An arginine on a helix of the DNA-binding protein Ner, our target, sits among acidic side chains from an antibody Fv. Around it lie more basic residues, small polar side chains and exposed backbone.

Target sequence: MSLNKRDMAREDIVAELKKRKISLRSLGRQNGLSPHTLKNALDKSYRNGEIIIAKALGMKPEDVWPSRYQSFHNAA

Starting Fv: VH: QVQLVQSGAEVKKPGASVKVSCKASGYTGNDYDIHWVRQAPGQGLEWMGWINPADGDTNYAQKVQGRVTMTADTSTSTAYMDLRSLRSDDTAVYYCAREDEFEPIDVWGQGTTVTVSS VL: DIVMTQTPLSLSVTPGQPASISCKSSQSLLEPQGTNNLYWYLQKPGQPPQLLIYEASNRFSGVPDRFSGSGSGTDFTLKISRVEAEDVGIYYCMQEPHTPITFGQGTKVEIK

In silico complex, binder last:
Amino acid sequence: MSLNKRDMAREDIVAELKKRKISLRSLGRQNGLSPHTLKNALDKSYRNGEIIIAKALGMKPEDVWPSRYQSFHNAA
Amino acid sequence: QVQLVQSGAEVKKPGASVKVSCKASGYTGNDYDIHWVRQAPGQGLEWMGWINPADGDTNYAQKVQGRVTMTADTSTSTAYMDLRSLRSDDTAVYYCAREDEFEPIDVWGQGTTVTVSS
Amino acid sequence: DIVMTQTPLSLSVTPGQPASISCKSSQSLLEPQGTNNLYWYLQKPGQPPQLLIYEASNRFSGVPDRFSGSGSGTDFTLKISRVEAEDVGIYYCMQEPHTPITFGQGTKVEIK
């Protein structure tokens, strides 16, 4: 994982979850969601999914997707 | 490009067991679920359960709980469904189907006919 | 268990005419973020099921644009704008997030 990048790449997010033996499908099921719901957070803003994924990574959502949590005076 | 190839037809007597195999070929990825779905003659589709081959986690339909065991061998990319204490109403075509991180259940095996008769 | 009810159970269609299949779930399939967990499959004679529509309204790759899905919550519809001979088979709706995964009874579509 590179702390120098803005948002983590989707491939890196999936790889980091996999190192922890976590799939987006299993994480969705554990949170009462469809096995396909959490992948939407990889493609677009989805606050609840971002919280769930970041928690599984041991990170804050704003550290995974800095561009999605910038203040409005920075304009995303 | 992913294909699922299942083992051949089986004829069994009541009380026996059957073990159906489902081998994945093409891009196998490193994380997916295998679902088992059966279809009795002239009937609709009935989900039996899933297995995650990576960690062996399973979920079985209540109707077959206690009679079914799903396993996988990642070295051969093969999933197995073992159904025990067979009854005549277990006569069906048994399908395996794959679900991965980004695709819904979209790849199905060709089906395995299991006939249970005395 | 979520019961999936399809209507009609059988449908004879003149070639080139539209067809419409209804699927009603016993519980809402709508997730809070807006996704409907409803899927449509076609089982052609002698073949395994093939995916047509995922998440109620999205056509799967390679599916002709004459197929469309709509609906939300508990009421869903599959439409075929112009039925062709290759569309013959049994159509099933399916829900996934709730265990056990359940299918509708199937709708047989044939050409008359």

All structures and effects on binding described here come from a model that scores the interface, and none is measured. Numbering runs sequentially along each chain; antibody residues are marked heavy or light, and the rest are Ner's.

That arginine, R25, starts with salt bridges to heavy D31, D33 and E101, while R29 pairs with heavy D33 and E99. The light chain lies along S34, P35 and T37. Each trial modifies the best design so far, initially this Fv.

What does heavy F102->V + light P97->L do? The pair is predicted to be neutral and is not kept. Heavy F102 rests against R10, K39 and L42 and hydrogen-bonds to K39 through its backbone, whereas the smaller valine only grazes them. Light L97 loosens the contact with S34. Gains elsewhere, including heavy D31 against K18, may compensate.

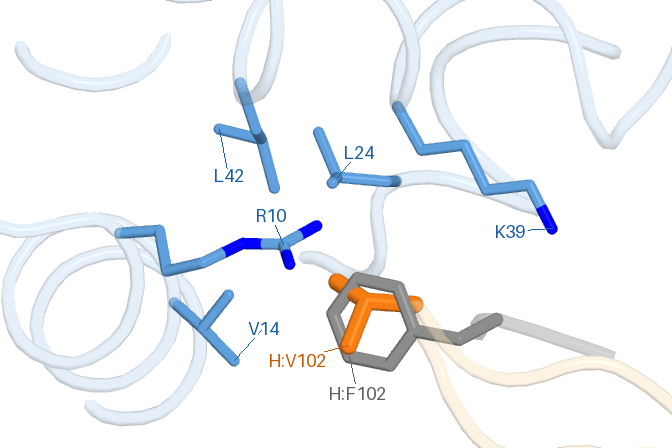
Heavy F102->V near R10, V14, L24, K39 and L42, with the old side chain gray, the new one orange and target residues blue. The close-ups each come from a single predicted structure, whose polar contacts are dashed; only those that persist from model to model count as bonds in the text.

How does heavy D33->L + heavy F102->Y fare? It underperforms in silico, and the model cannot place it reliably. Leucine cannot form the salt bridges heavy D33 makes with R25 and R29, while tyrosine brings a hydroxyl to a partly nonpolar patch. Either could be responsible.

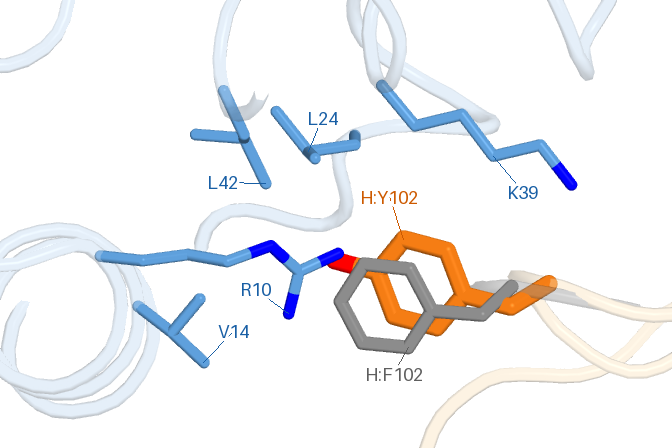
Heavy F102->Y beside Ner's R10, V14, K39 and L42.

What about light Y39->F alone? The score is essentially unchanged, so tyrosine stays. It only brushes S34 and H36; without the hydroxyl, the ring settles against H36. Meanwhile heavy D33 loses its packing against R25, perhaps an even trade.

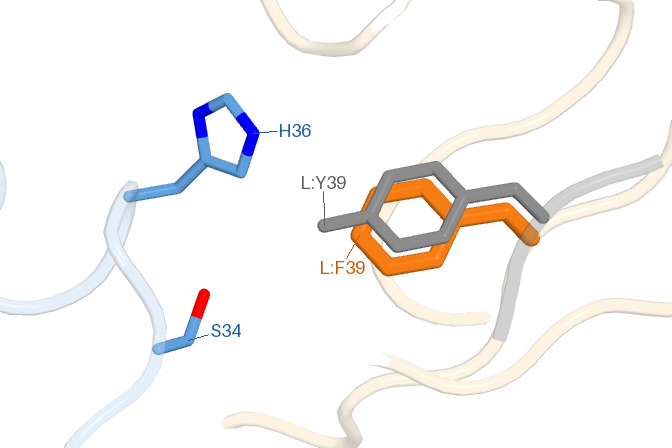
Light Y39->F with Ner's S34 and H36.

What follows from heavy D31->N + heavy E103->D? Affinity is expected to hold steady, and neither mutation is retained. Heavy N31 keeps the backbone hydrogen bond to R25 but, being uncharged, loses the salt bridge, which therefore seems dispensable here. Heavy D103 remains at the fringe, near H36.

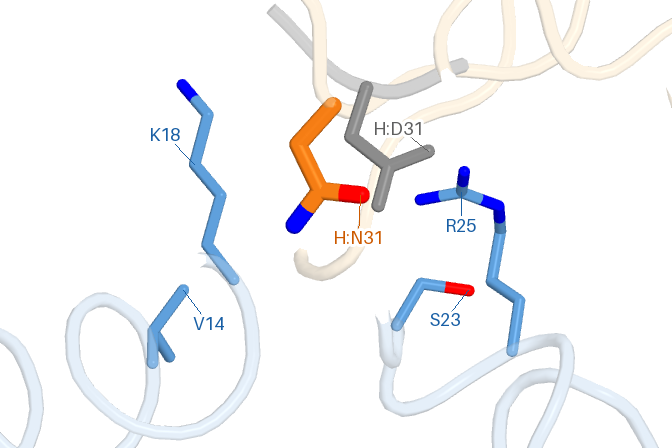
Heavy D31->N with Ner's V14, K18, S23 and R25.

How does light E31->D + light N37->A compare? It ties by the score, leaving the starting Fv in place. Light D31 still hydrogen-bonds to T37 but loses the glutamate's bond to the S34 backbone. Alanine gives up light N37's faint contact with S34.

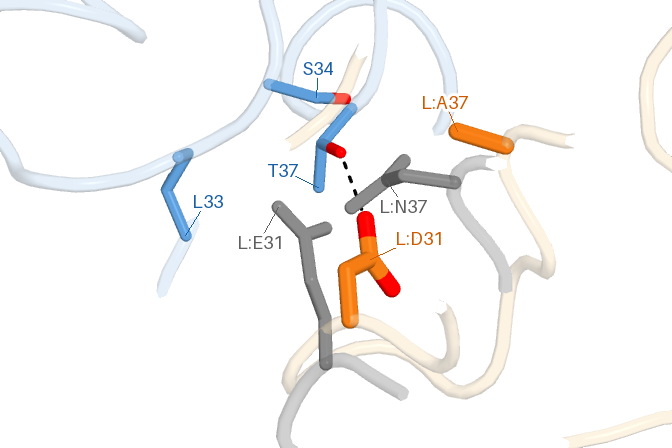
Light E31->D + light N37->A beside Ner's L33, S34 and T37.

What happens with heavy E103->A + light E31->V? This is predicted to be deleterious, and no dependable complex emerges. Heavy E103 hardly reaches H36 and K39, whereas light E31 makes hydrogen bonds to S34 and T37 that a valine side chain cannot. That loss is the likelier cause, though it is not isolated.

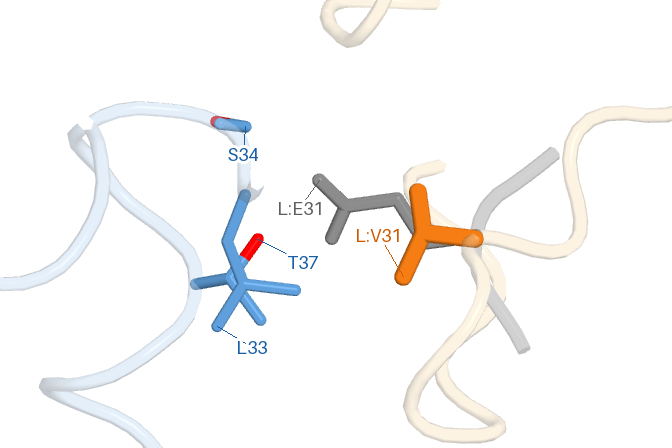
Light E31->V near Ner's L33, S34 and T37.

And heavy W50->D + heavy D100->E? The variant is inferior by the score, with an uncertain binding mode. Aspartate suits R29 in charge but lacks the broad ring that heavy W50 lays against it. Lengthening heavy D100, which skims R25 and H36, could also disturb its loop.

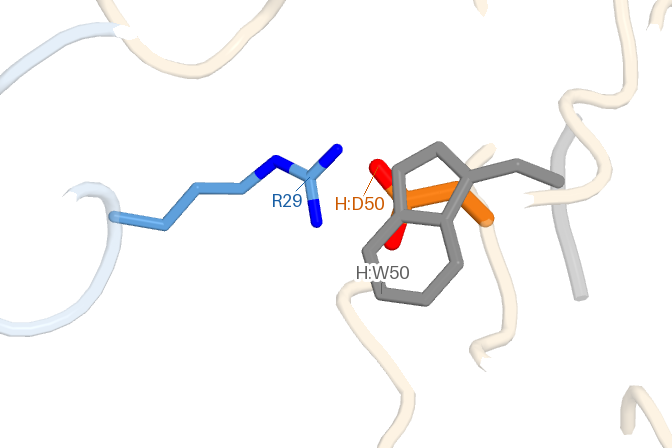
Heavy W50->D next to Ner's R29.

What comes of heavy D55->W + heavy E101->D? It outperforms the starting Fv in silico by a wide margin, and both mutations carry forward. Heavy D55 has no stable contact, but tryptophan spreads across K21, I22 and S23. The shorter heavy D101 preserves the R25 salt bridge and the hydrogen bonds to the L24 and R25 backbone. Elsewhere, light E55 gains a salt bridge to K39, and heavy D31 loses its backbone bond to R25. Newly buried surface plausibly helps, but the credit belongs to the pair.

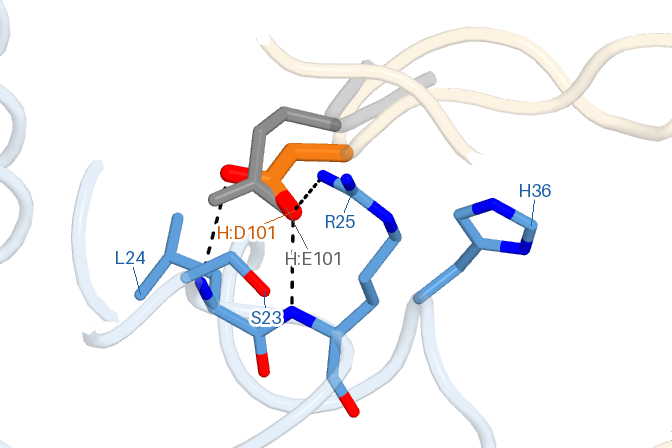
Heavy E101->D among Ner's S23, L24, R25 and H36.

Where does heavy E103->S + light P97->I land? It is predicted to be beneficial and becomes the best design so far. Heavy S103 stays marginal to H36, and light I97 only grazes L33 and S34, so direct contacts explain little. The light loops may resettle: light P32 now meets L33, light E31 bonds to S34 itself instead of its backbone, and light N37 loses a hydrogen bond to S34.

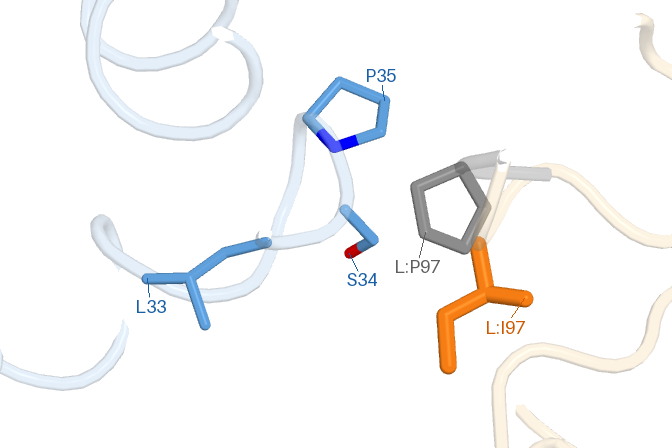
Light P97->I with Ner's L33, S34 and P35.

What is the effect of heavy D100->E + heavy D101->Y? Affinity is expected to fall sharply, and the model finds no convincing placement. Heavy D101 fits a compact carboxylate against the L24 and R25 backbone while pairing with R25's charge. A bulky, neutral tyrosine probably cannot substitute, although heavy E100 may contribute.

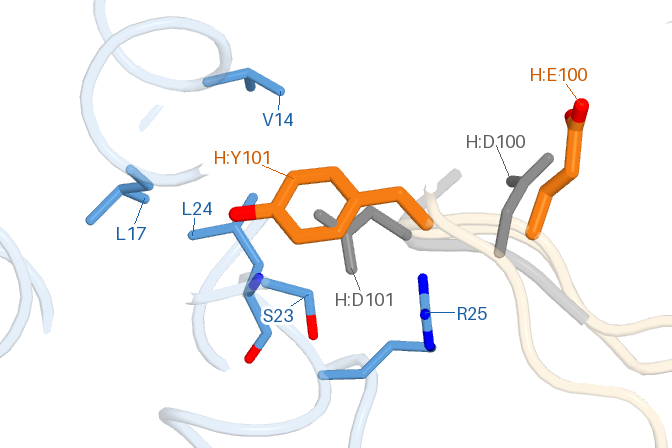
Heavy D101->Y + heavy D100->E, overlaid on the earlier design's pose, near Ner's V14, L17, S23, L24 and R25.

How does heavy D101->Y + heavy S103->N perform? It is far inferior by the score, again without a reliable structure. Heavy S103 has little contact to lose, so the tyrosine shared with the previous trial is the stronger suspect.

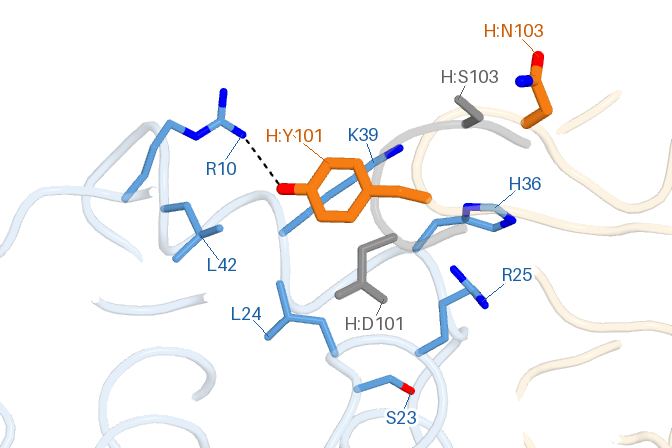
Heavy D101->Y + heavy S103->N with Ner's S23, L24, R25, H36 and K39.

What does heavy E99->Q + light E96->D bring? The prediction is strongly deleterious, with the complex unresolved. In the best design so far, both glutamates form salt bridges with R29; heavy E99 also hydrogen-bonds to H36, and light E96 lies against P35. Removing one charge and shortening the other side chain may undo this arrangement.

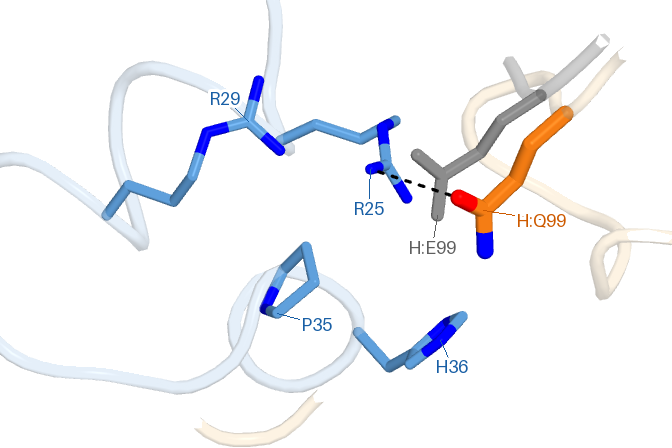
Heavy E99->Q among Ner's R25, R29, P35 and H36.

What about heavy D31->S + heavy D101->S? It underperforms severely in silico and yields no trustworthy pose. Serine can replace neither aspartate's salt bridge to R25. Since heavy D31 lost its charge in an earlier neutral trial, heavy D101 is probably the costlier loss.

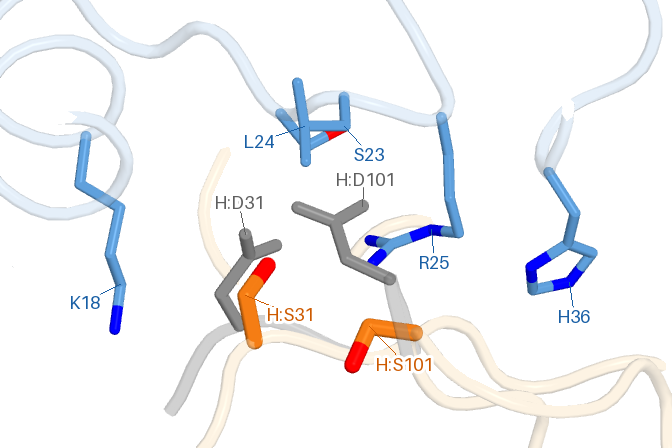
Heavy D101->S + heavy D31->S, overlaid on the earlier design's pose, near Ner's K18, S23, L24 and R25.

How does light E31->D fare by itself? It is expected to enhance affinity and is kept. Aspartate retains the T37 hydrogen bond, bonds to the S34 backbone and nestles against L33 and S34. Light T35 and light N37 gain hydrogen bonds to T37 and S34 respectively, although heavy W50 stops packing against R29 and light E55 loses its K39 bridge. The shorter acid may draw the loop closer. Its earlier neutral showing could reflect the accompanying light N37->A or the different background.

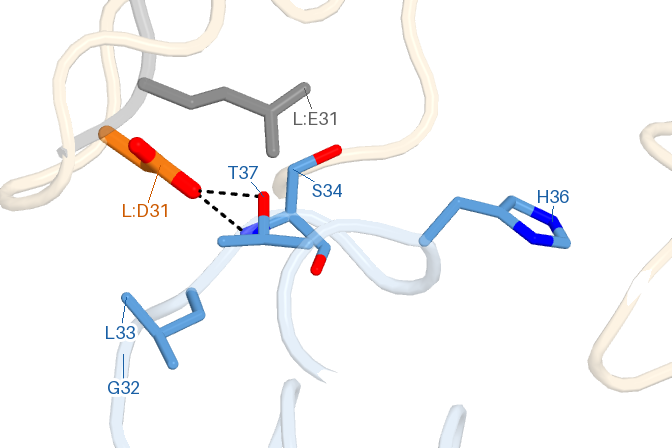
Light E31->D beside Ner's G32, L33, S34, H36 and T37.

What results from heavy E99->W + light Q33->V? The pair is expected to reduce affinity greatly, and its placement is uncertain. Tryptophan puts a large ring where heavy E99 fits against R25 and hydrogen-bonds to H36. Valine may be too short to reach T37 and Y46 as light Q33 does. Their effects cannot be separated.

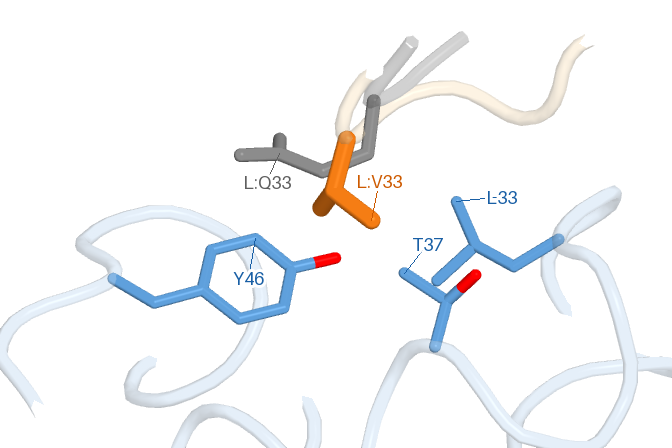
Light Q33->V, overlaid on the earlier design's pose, with Ner's L33, T37 and Y46.

The best design overall carries heavy D55->W + heavy E101->D + heavy E103->S + light E31->D + light P97->I. It is far superior to the start by the score, with a confidently modelled interface.

Its sequence: VH: QVQLVQSGAEVKKPGASVKVSCKASGYTGNDYDIHWVRQAPGQGLEWMGWINPAWGDTNYAQKVQGRVTMTADTSTSTAYMDLRSLRSDDTAVYYCAREDDFSPIDVWGQGTTVTVSS VL: DIVMTQTPLSLSVTPGQPASISCKSSQSLLDPQGTNNLYWYLQKPGQPPQLLIYEASNRFSGVPDRFSGSGSGTDFTLKISRVEAEDVGIYYCMQEIHTPITFGQGTKVEIK

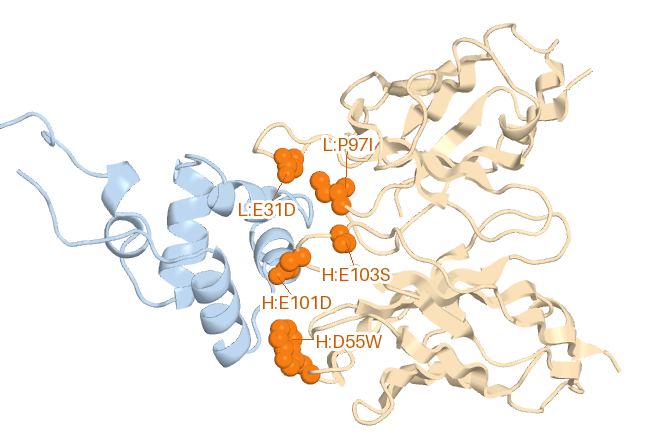
The final complex, with Ner pale blue, the antibody pale orange and side chains that differ from the start as orange spheres.

The predictions favor acidic side chains around R25, especially a carboxylate at heavy 101 that also bonds to the L24 and R25 backbone, supported by heavy D33 and by heavy E99 at H36. They favor tryptophan at heavy 55, covering K18 and K21 through S23, together with aspartate at heavy 101. Heavy F102 covers V14, K39 and L42, though valine appears tolerated. Along L33, S34 and T37, they prefer a short acid at light 31 with hydrogen-bonding neighbors at light 35 and 37.

Judging from paired mutations, the changes to avoid are neutral replacements, large or small, for the acids at heavy 33, 99 and 101 and light 31. Extra negative charge is no general remedy: the best design sheds peripheral acids at heavy 55 and 103 and keeps those whose modelled position gives them a partner.